Refining a nanobody against an HPt domain-containing protein

The target is an HPt domain-containing protein from Bacteroidota.

Target sequence: MEQPNLNYIKELSGGDAGFEKKLIGVVQTELPQEIAEYEGNMNDSAFAKAAENVHKIKHKLGIVGLEKGYELAIAYEDELKEGKSTLKEEFDSILTAVIHFIKDL

Starting nanobody, numbered sequentially along the chain: QVQLVESGGGLVQPGGSLRLSCAASGSLFDAYLIGWYRQAPGEQRESVASMTSDGLTNYADSVKGRFTISRDNAKNTVALQMNSLKPEDTAVYYCHAFVFVDGKARNYWGQGTQVTVSS

Here is the predicted structure of the unmutated complex.
């Protein structure tokens, strides 16, 4: 079972503590906003716009170490562009886990 | 697989400007971070500038205010505008991408382009 973590953020920052804090801060600030936009677009059945939200969200899943979640998000983004939402429930449960993780940072 | 090719290097006088470009074969759409590193003779490779897909930029202290990283998604390219160049900016400049492939992070490097700042 994969768990969120900061390993990629630390790699990207390359020992620059200021950059590390900036990366963490971006996730903590933007991910809740991106999720809220995603939920609004899904509630409106605006699947093309929801796919744009998923595109941004998946990068944040990747940098917090959710490699399988990233691959799911690719498939979900693609099906949303086709007007399908069969992966929604699985994707939303990943979002719940990540939100809990970033709150405890 | 992503391949990166740099261009735009050359010889320039101190105070001059150059614009480096990095063309990607393969999609940079899934690159989380793109950037530029440089290596002078006898020196270690150092990060110069980077940009995340979120638009967050980071610059080495030695280039802040003089260099600007940018991205052109339509052309699948990344650029480094270098202004007010100094002799200490002389180096081989490498394009770099941090990309998720099959959910795993991969680092891609170009072959480099020479920048020489000299009278």
């Amino acid at each position: 079972m994969e768990q969120p973590n900061l390993n990629y953020i630390k790699e990207l920052s390359g020992g620059d503590a200021g950059f590390e804090k900036k990366l963490i801060g971006v996730v903590q600030t933007e991910l809740p906003q991106e999720i809220a936009e995603y939920e609004g677009n899904m509630n409106d059945s605006a699947f093309a716009k929801a796919a744009e939200n998923v595109h941004k969200i998946k990068h944040k899943l990747g940098i917090v170490g959710l490699e399988k979640g990233y691959e799911l998000a690719i498939a979900y983004e693609d099906e949303l562009k086709e007007g399908k939402s069969t992966l929604k429930e699985e994707f939303d449960s990943i979002l719940t886990a990540v939100i809990h993780f970033i709150k405890d940072l | 697989q992503v391949q990166l090719v740099e261009s735009g290097g050359g010889l320039v006088q101190p105070g001059g400007s150059l614009r480096l470009s990095c063309a990607a074969s393969g999609s940079l759409f899934d690159a989380y971070l793109i950037g530029w590193y440089r290596q002078a003779p006898g020196e270690q490779r150092e990060s110069v500038a980077s940009m995340t897909s979120d638009g967050l930029t980071n610059y080495a202290d030695s280039v802040k205010g003089r260099f600007t990283i940018s991205r052109d998604n339509a052309k699948n390219t990344v650029a480094l505008q270098m202004n007010s160049l100094k002799p200490e900016d002389t180096a081989v400049y490498y394009c770099h991408a941090f990309v998720f492939v099959d959910g795993k992070a991969r680092n891609y490097w170009g072959q480099g382009t020479q920048v020489t700042v000299s009278s």

Nothing was measured in a lab, so every structure and outcome here is a computed prediction.

With Y32Q+N58I+K104H in place, the first trial was predicted to engage the target about as well as the start, which remained the parent. The binder shifted position. Its Q32 gave up packing on target L12 but hydrogen bonded to H59 and Y70, while I58 reached beyond target F19 to K22, L23 and V26. H104 lost lysine's salt bridge to target E67. Gains and losses may have cancelled.

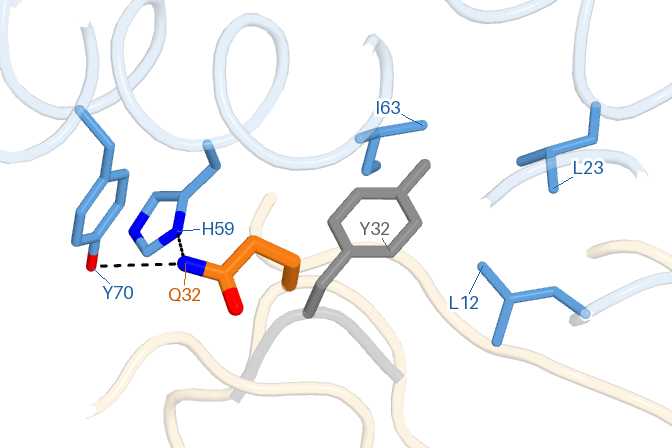
Y32Q, with the old side chain gray, the new one orange, and target L12, L23, H59, I63 and Y70 blue. Only one of the repeated predictions is pictured each time, with dashes for its possible hydrogen bonds; the text follows the consensus of the predictions, so the two can differ.

According to the model, G103K likely diminished binding greatly. The binder's G103, in CDR3, had made a backbone hydrogen bond to target E71, and the variant could not be placed reliably. Lysine might seem suited to that acidic neighbor, but the loop may need glycine's small size or backbone freedom.

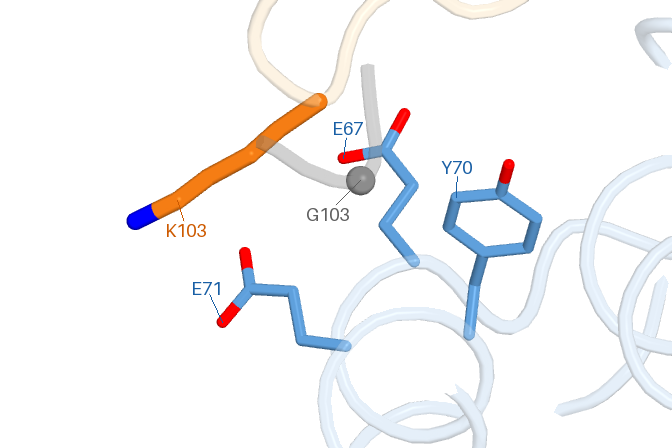
G103K beside target E67, Y70 and E71.

For A31I+N107H, the model expected binding to rise, and this became the parent. The binder's H107 kept asparagine's hydrogen bond to target E11, while I31 made no consistent contact where alanine had grazed target H59. Binder F98 moved from target Y8 to I63. These contacts did not explain the gain.

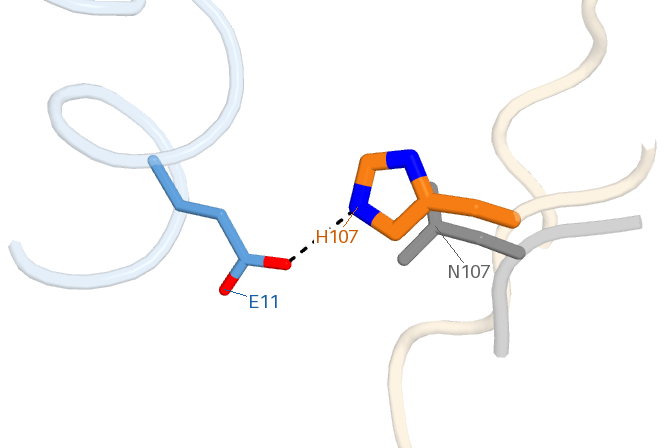
N107H beside target E11.

The F100L+D102F variant was predicted to be a much weaker binder than the parent. In CDR3, F100 had packed against target Y8, G62, I63 and Y70, but leucine kept only G62 and Y70. Replacing D102 removed a like-charge pairing with target E71, yet also lost a backbone hydrogen bond to it, and F102 only brushed the surface. Either change could have contributed.

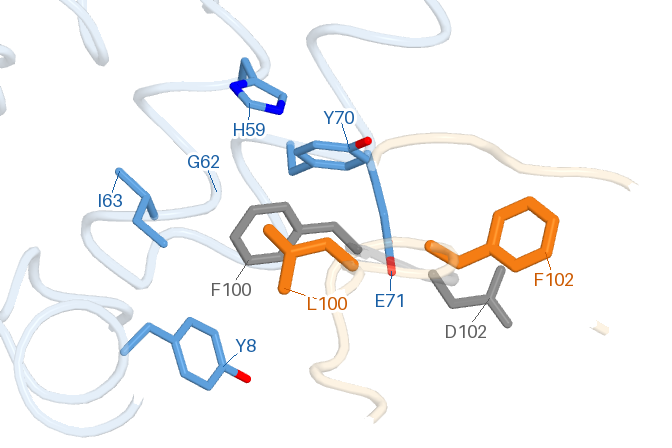
F100L+D102F with target Y8, G62, I63, Y70 and E71.

Introducing A105G gave tighter predicted binding and a new parent. Binder G105 kept the backbone hydrogen bond to target Y8 but gave up alanine's packing there, and binder F98 returned from I63 to Y8. Removing the methyl group may have let the two rings settle together.

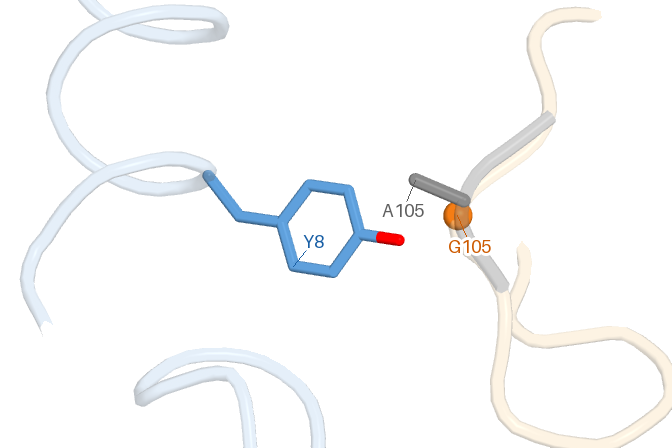
A105G beside target Y8.

With F100L+G103D+K104M, modelled engagement was far worse than the parent's, and no dependable binding position emerged. The changes removed the binder's broadly packed ring at 100, the glycine at 103 and the charge that paired with target E67, so the loss could not be assigned to any one.

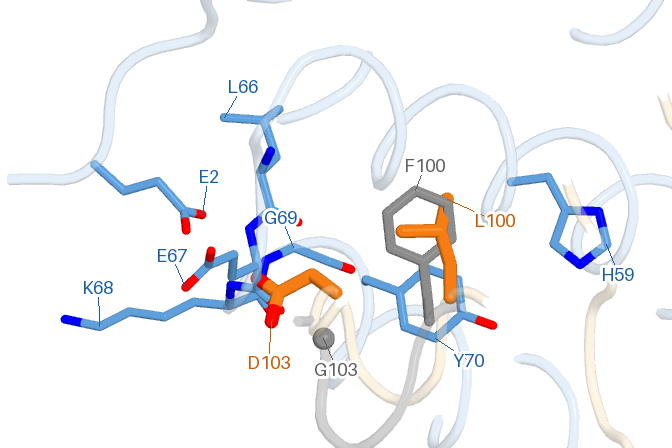
F100L and G103D, laid onto the earlier design's pose, with target H59, L66, E67 and Y70.

F100Q alone likely weakened binding severely, by the model's account. Glutamine only skimmed target G62 and I63 and lost Y8 and Y70, while binder Y32 came off target L12. A flexible polar side chain apparently could not replace a flat hydrophobic ring in this largely nonpolar patch.

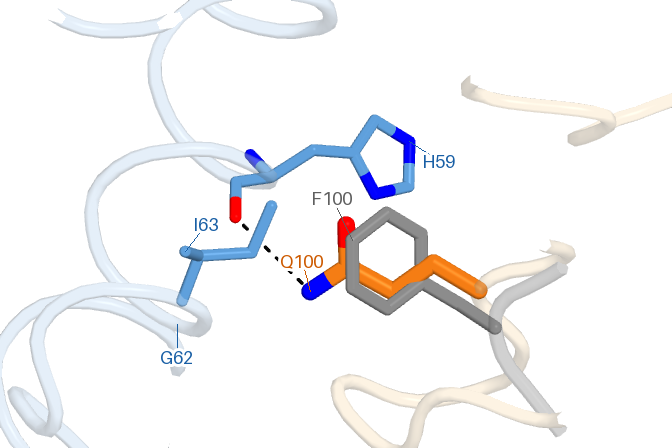
F100Q with target H59, G62 and I63, the old binder laid onto the new pose.

For T52Y+D54W+L56W, all in CDR2, binding was expected to fall steeply. Binder Y52 gained packing on target F19 and L23, and W54 hydrogen bonded to target E30. However, D54's salt bridge to target K60 disappeared, W56 lost leucine's contact with target L23, and several CDR1 contacts went too. Three large rings may have been too much for this helical surface.

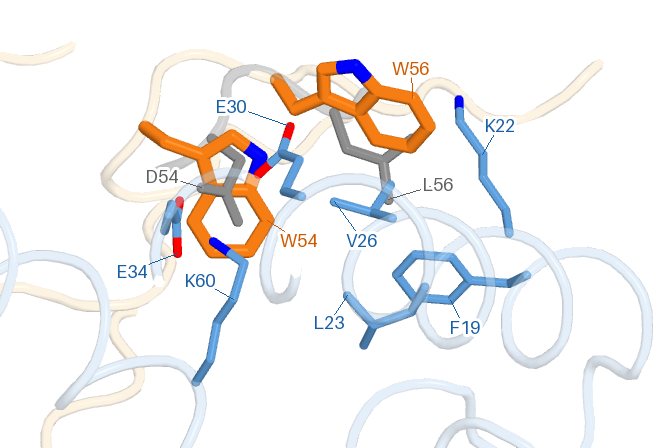
D54W and L56W with target K22, L23, V26, E30 and K60.

The F98W+G105W variant also came out as a far weaker binder in the prediction, with no reliable placement. Binder F98 had packed on target Y8 and L12, and G105 had bonded to Y8 through its backbone. Two tryptophans plausibly crowded a spot where removing a methyl had helped.

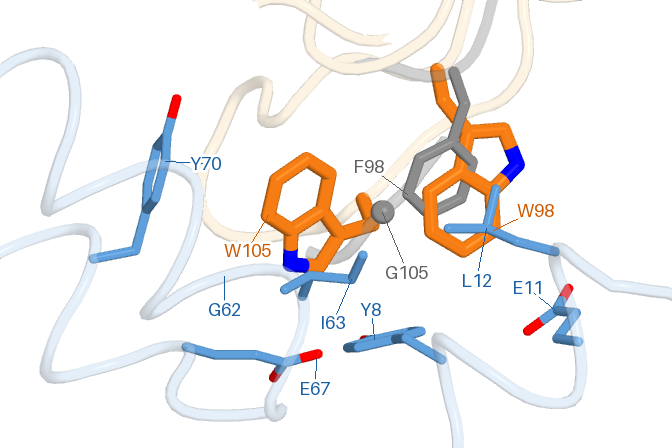
F98W+G105W with target Y8, E11 and L12.

Introducing G103D alone gave looser predicted binding. The binder's aspartate kept the backbone hydrogen bond to target E71 and packed against it, but brought negative charge close to both E67 and E71. Repulsion may have contributed, though lysine had fared worse, so the loss of glycine itself seemed the shared problem.

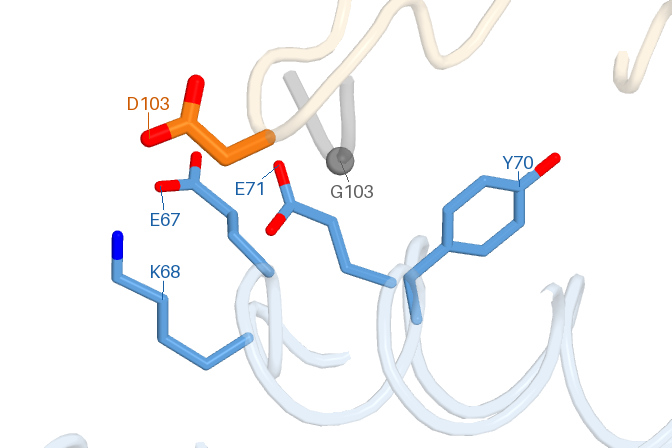
G103D beside target E67, Y70 and E71.

With S53T+G103L, the target was predicted to be engaged less well than by the parent. Binder T53 lost serine's faint contact with target H59. L103 traded the backbone bond to target E71 for one to Y8 and packed on G62, E67 and Y70. The binder shifted, and its Y32 left target L12 and H59, so the new packing may have cost more than it added.

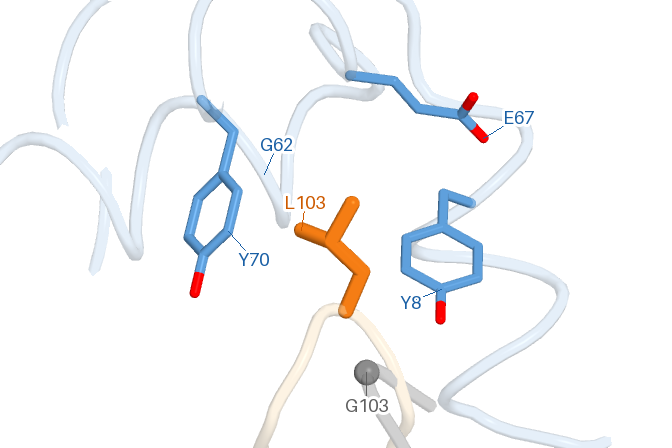
G103L with target Y8, G62, E67 and Y70, the old binder laid onto the new pose.

The model suggested that F29S+N58R had little effect on binding, and the parent stayed. Binder S29, in CDR1, kept the backbone hydrogen bond to target H55 and added one to H59. R58 stayed on target F19 and swapped asparagine's hydrogen bond to K22 for a salt bridge with D16. An exposed ion pair often adds little, since water competes for both charges.

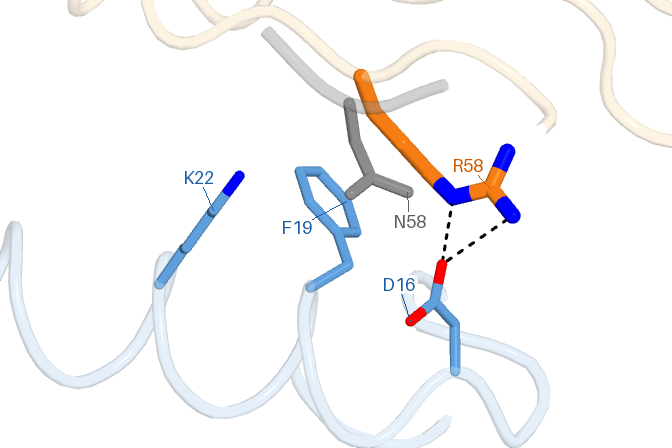
N58R with target D16, F19 and K22.

For F29S+T52I+S53I, binding was expected to rise, and the variant became the parent. Binder S29 again bonded to target H55 and H59. Where threonine and serine had made only glancing contacts, I52 packed on target L23 and V26, and I53 on H59. Moderate hydrophobic bulk probably filled gaps beneath CDR2, although no change was tested alone.

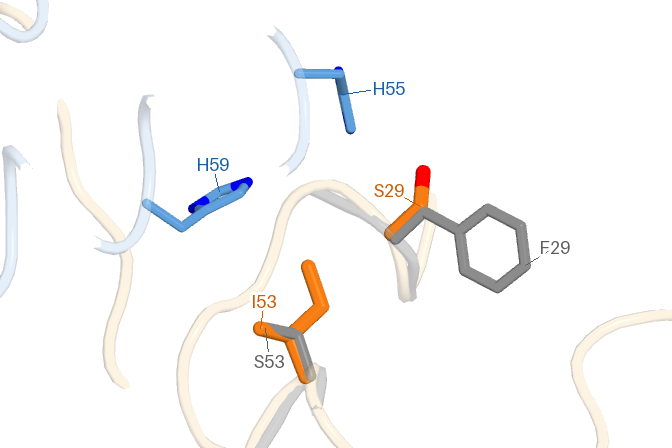
F29S and S53I with target H55 and H59.

The Y32L+S50M variant was computed to be a much weaker binder. Binder Y32 had spanned target L12, H59 and I63, whereas leucine reached only H59, and binder F100 lost I63 as well. M50 packed on target F19, which serine had only grazed. The tyrosine ring may have supported neighboring contacts, though the methionine could also have been responsible.

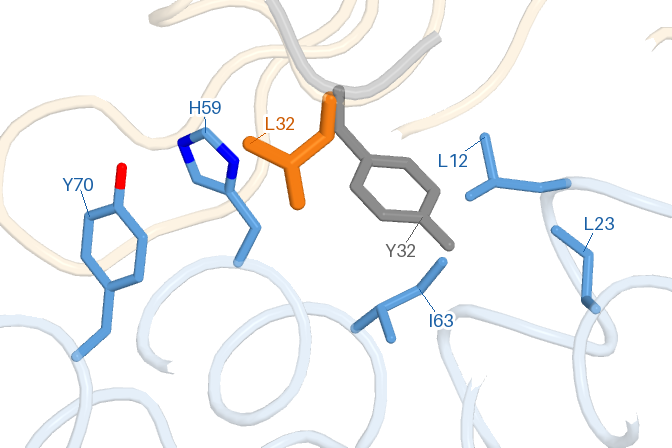
Y32L with target L12, H59 and I63.

Introducing Y32Q+L56V+G103S gave far looser predicted binding. Binder Q32 hydrogen bonded to target H59 but lost L12 and I63, and the shorter V56 no longer reached target L23. S103 bonded to target E71, which the parent's glycine now only brushed. Polar contacts apparently did not repay the lost packing, but Y32Q had been tolerated in the first trial, so its partners here may have mattered.

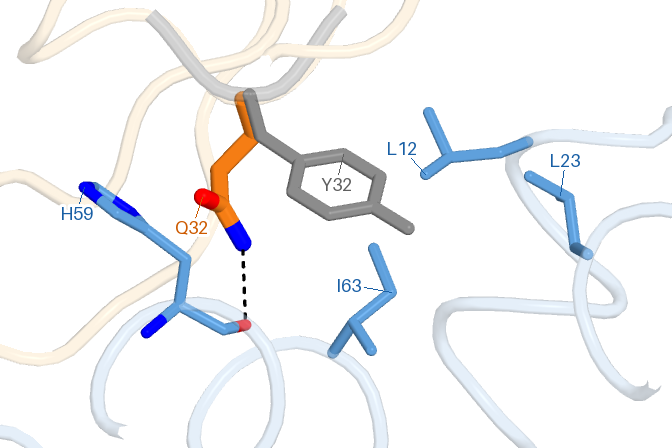
Y32Q with target L12, L23, H59 and I63.

With Y32H+D102T+G103Q, predicted engagement was much poorer than the parent's. Binder H32 bonded to target H59 and packed on Y70, abandoning L12 and I63. T102 replaced a like-charge pairing with packing on target E71, while Q103 scarcely met the target. Binder S29 also lost both backbone bonds. Losing the tyrosine and the glycine may both have hurt.

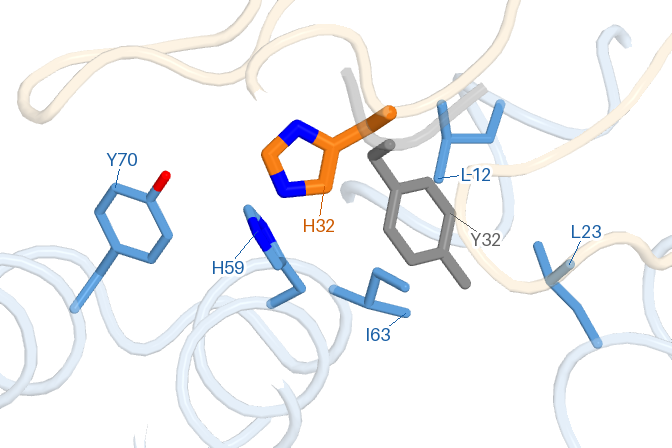
Y32H with target L12, H59, I63 and Y70.

The best design overall carried F29S+A31I+T52I+S53I+A105G+N107H. It was predicted to bind far better than the start, with a confidently modelled interface.

Final sequence: QVQLVESGGGLVQPGGSLRLSCAASGSLSDIYLIGWYRQAPGEQRESVASMIIDGLTNYADSVKGRFTISRDNAKNTVALQMNSLKPEDTAVYYCHAFVFVDGKGRHYWGQGTQVTVSS

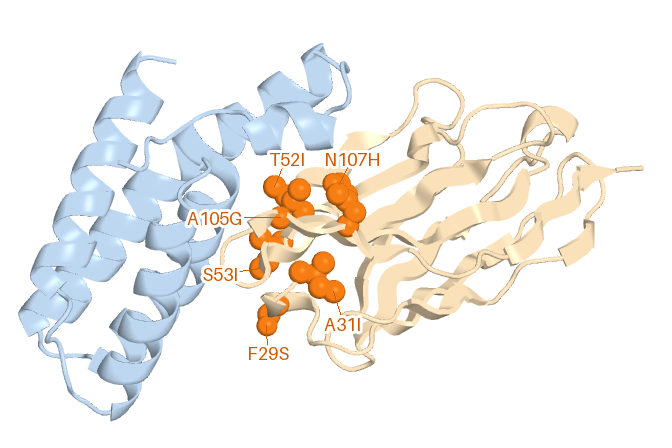
The final complex, with the target pale blue, the binder pale orange, and side chains that differ from the start as orange spheres.

For this target, the predictions favored aromatic rings at binder positions 32, 98 and 100, covering target Y8, L12, H59, G62, I63 and Y70, with the clearest evidence for F100. They favored medium aliphatic side chains at binder 52, 53 and 56, against target K22, L23, V26 and H59, and glycine at binder 103 and 105. The best design also retained salt bridges from binder D54 to target K60 and binder K104 to target E67, plus hydrogen bonds from binder S29 and H107, though their individual value was untested. Binder position 58 appeared tolerant. The predictions argued against replacing G103, swapping F100 for a smaller or polar residue, and crowding CDR2 or the area around target Y8 with several large rings.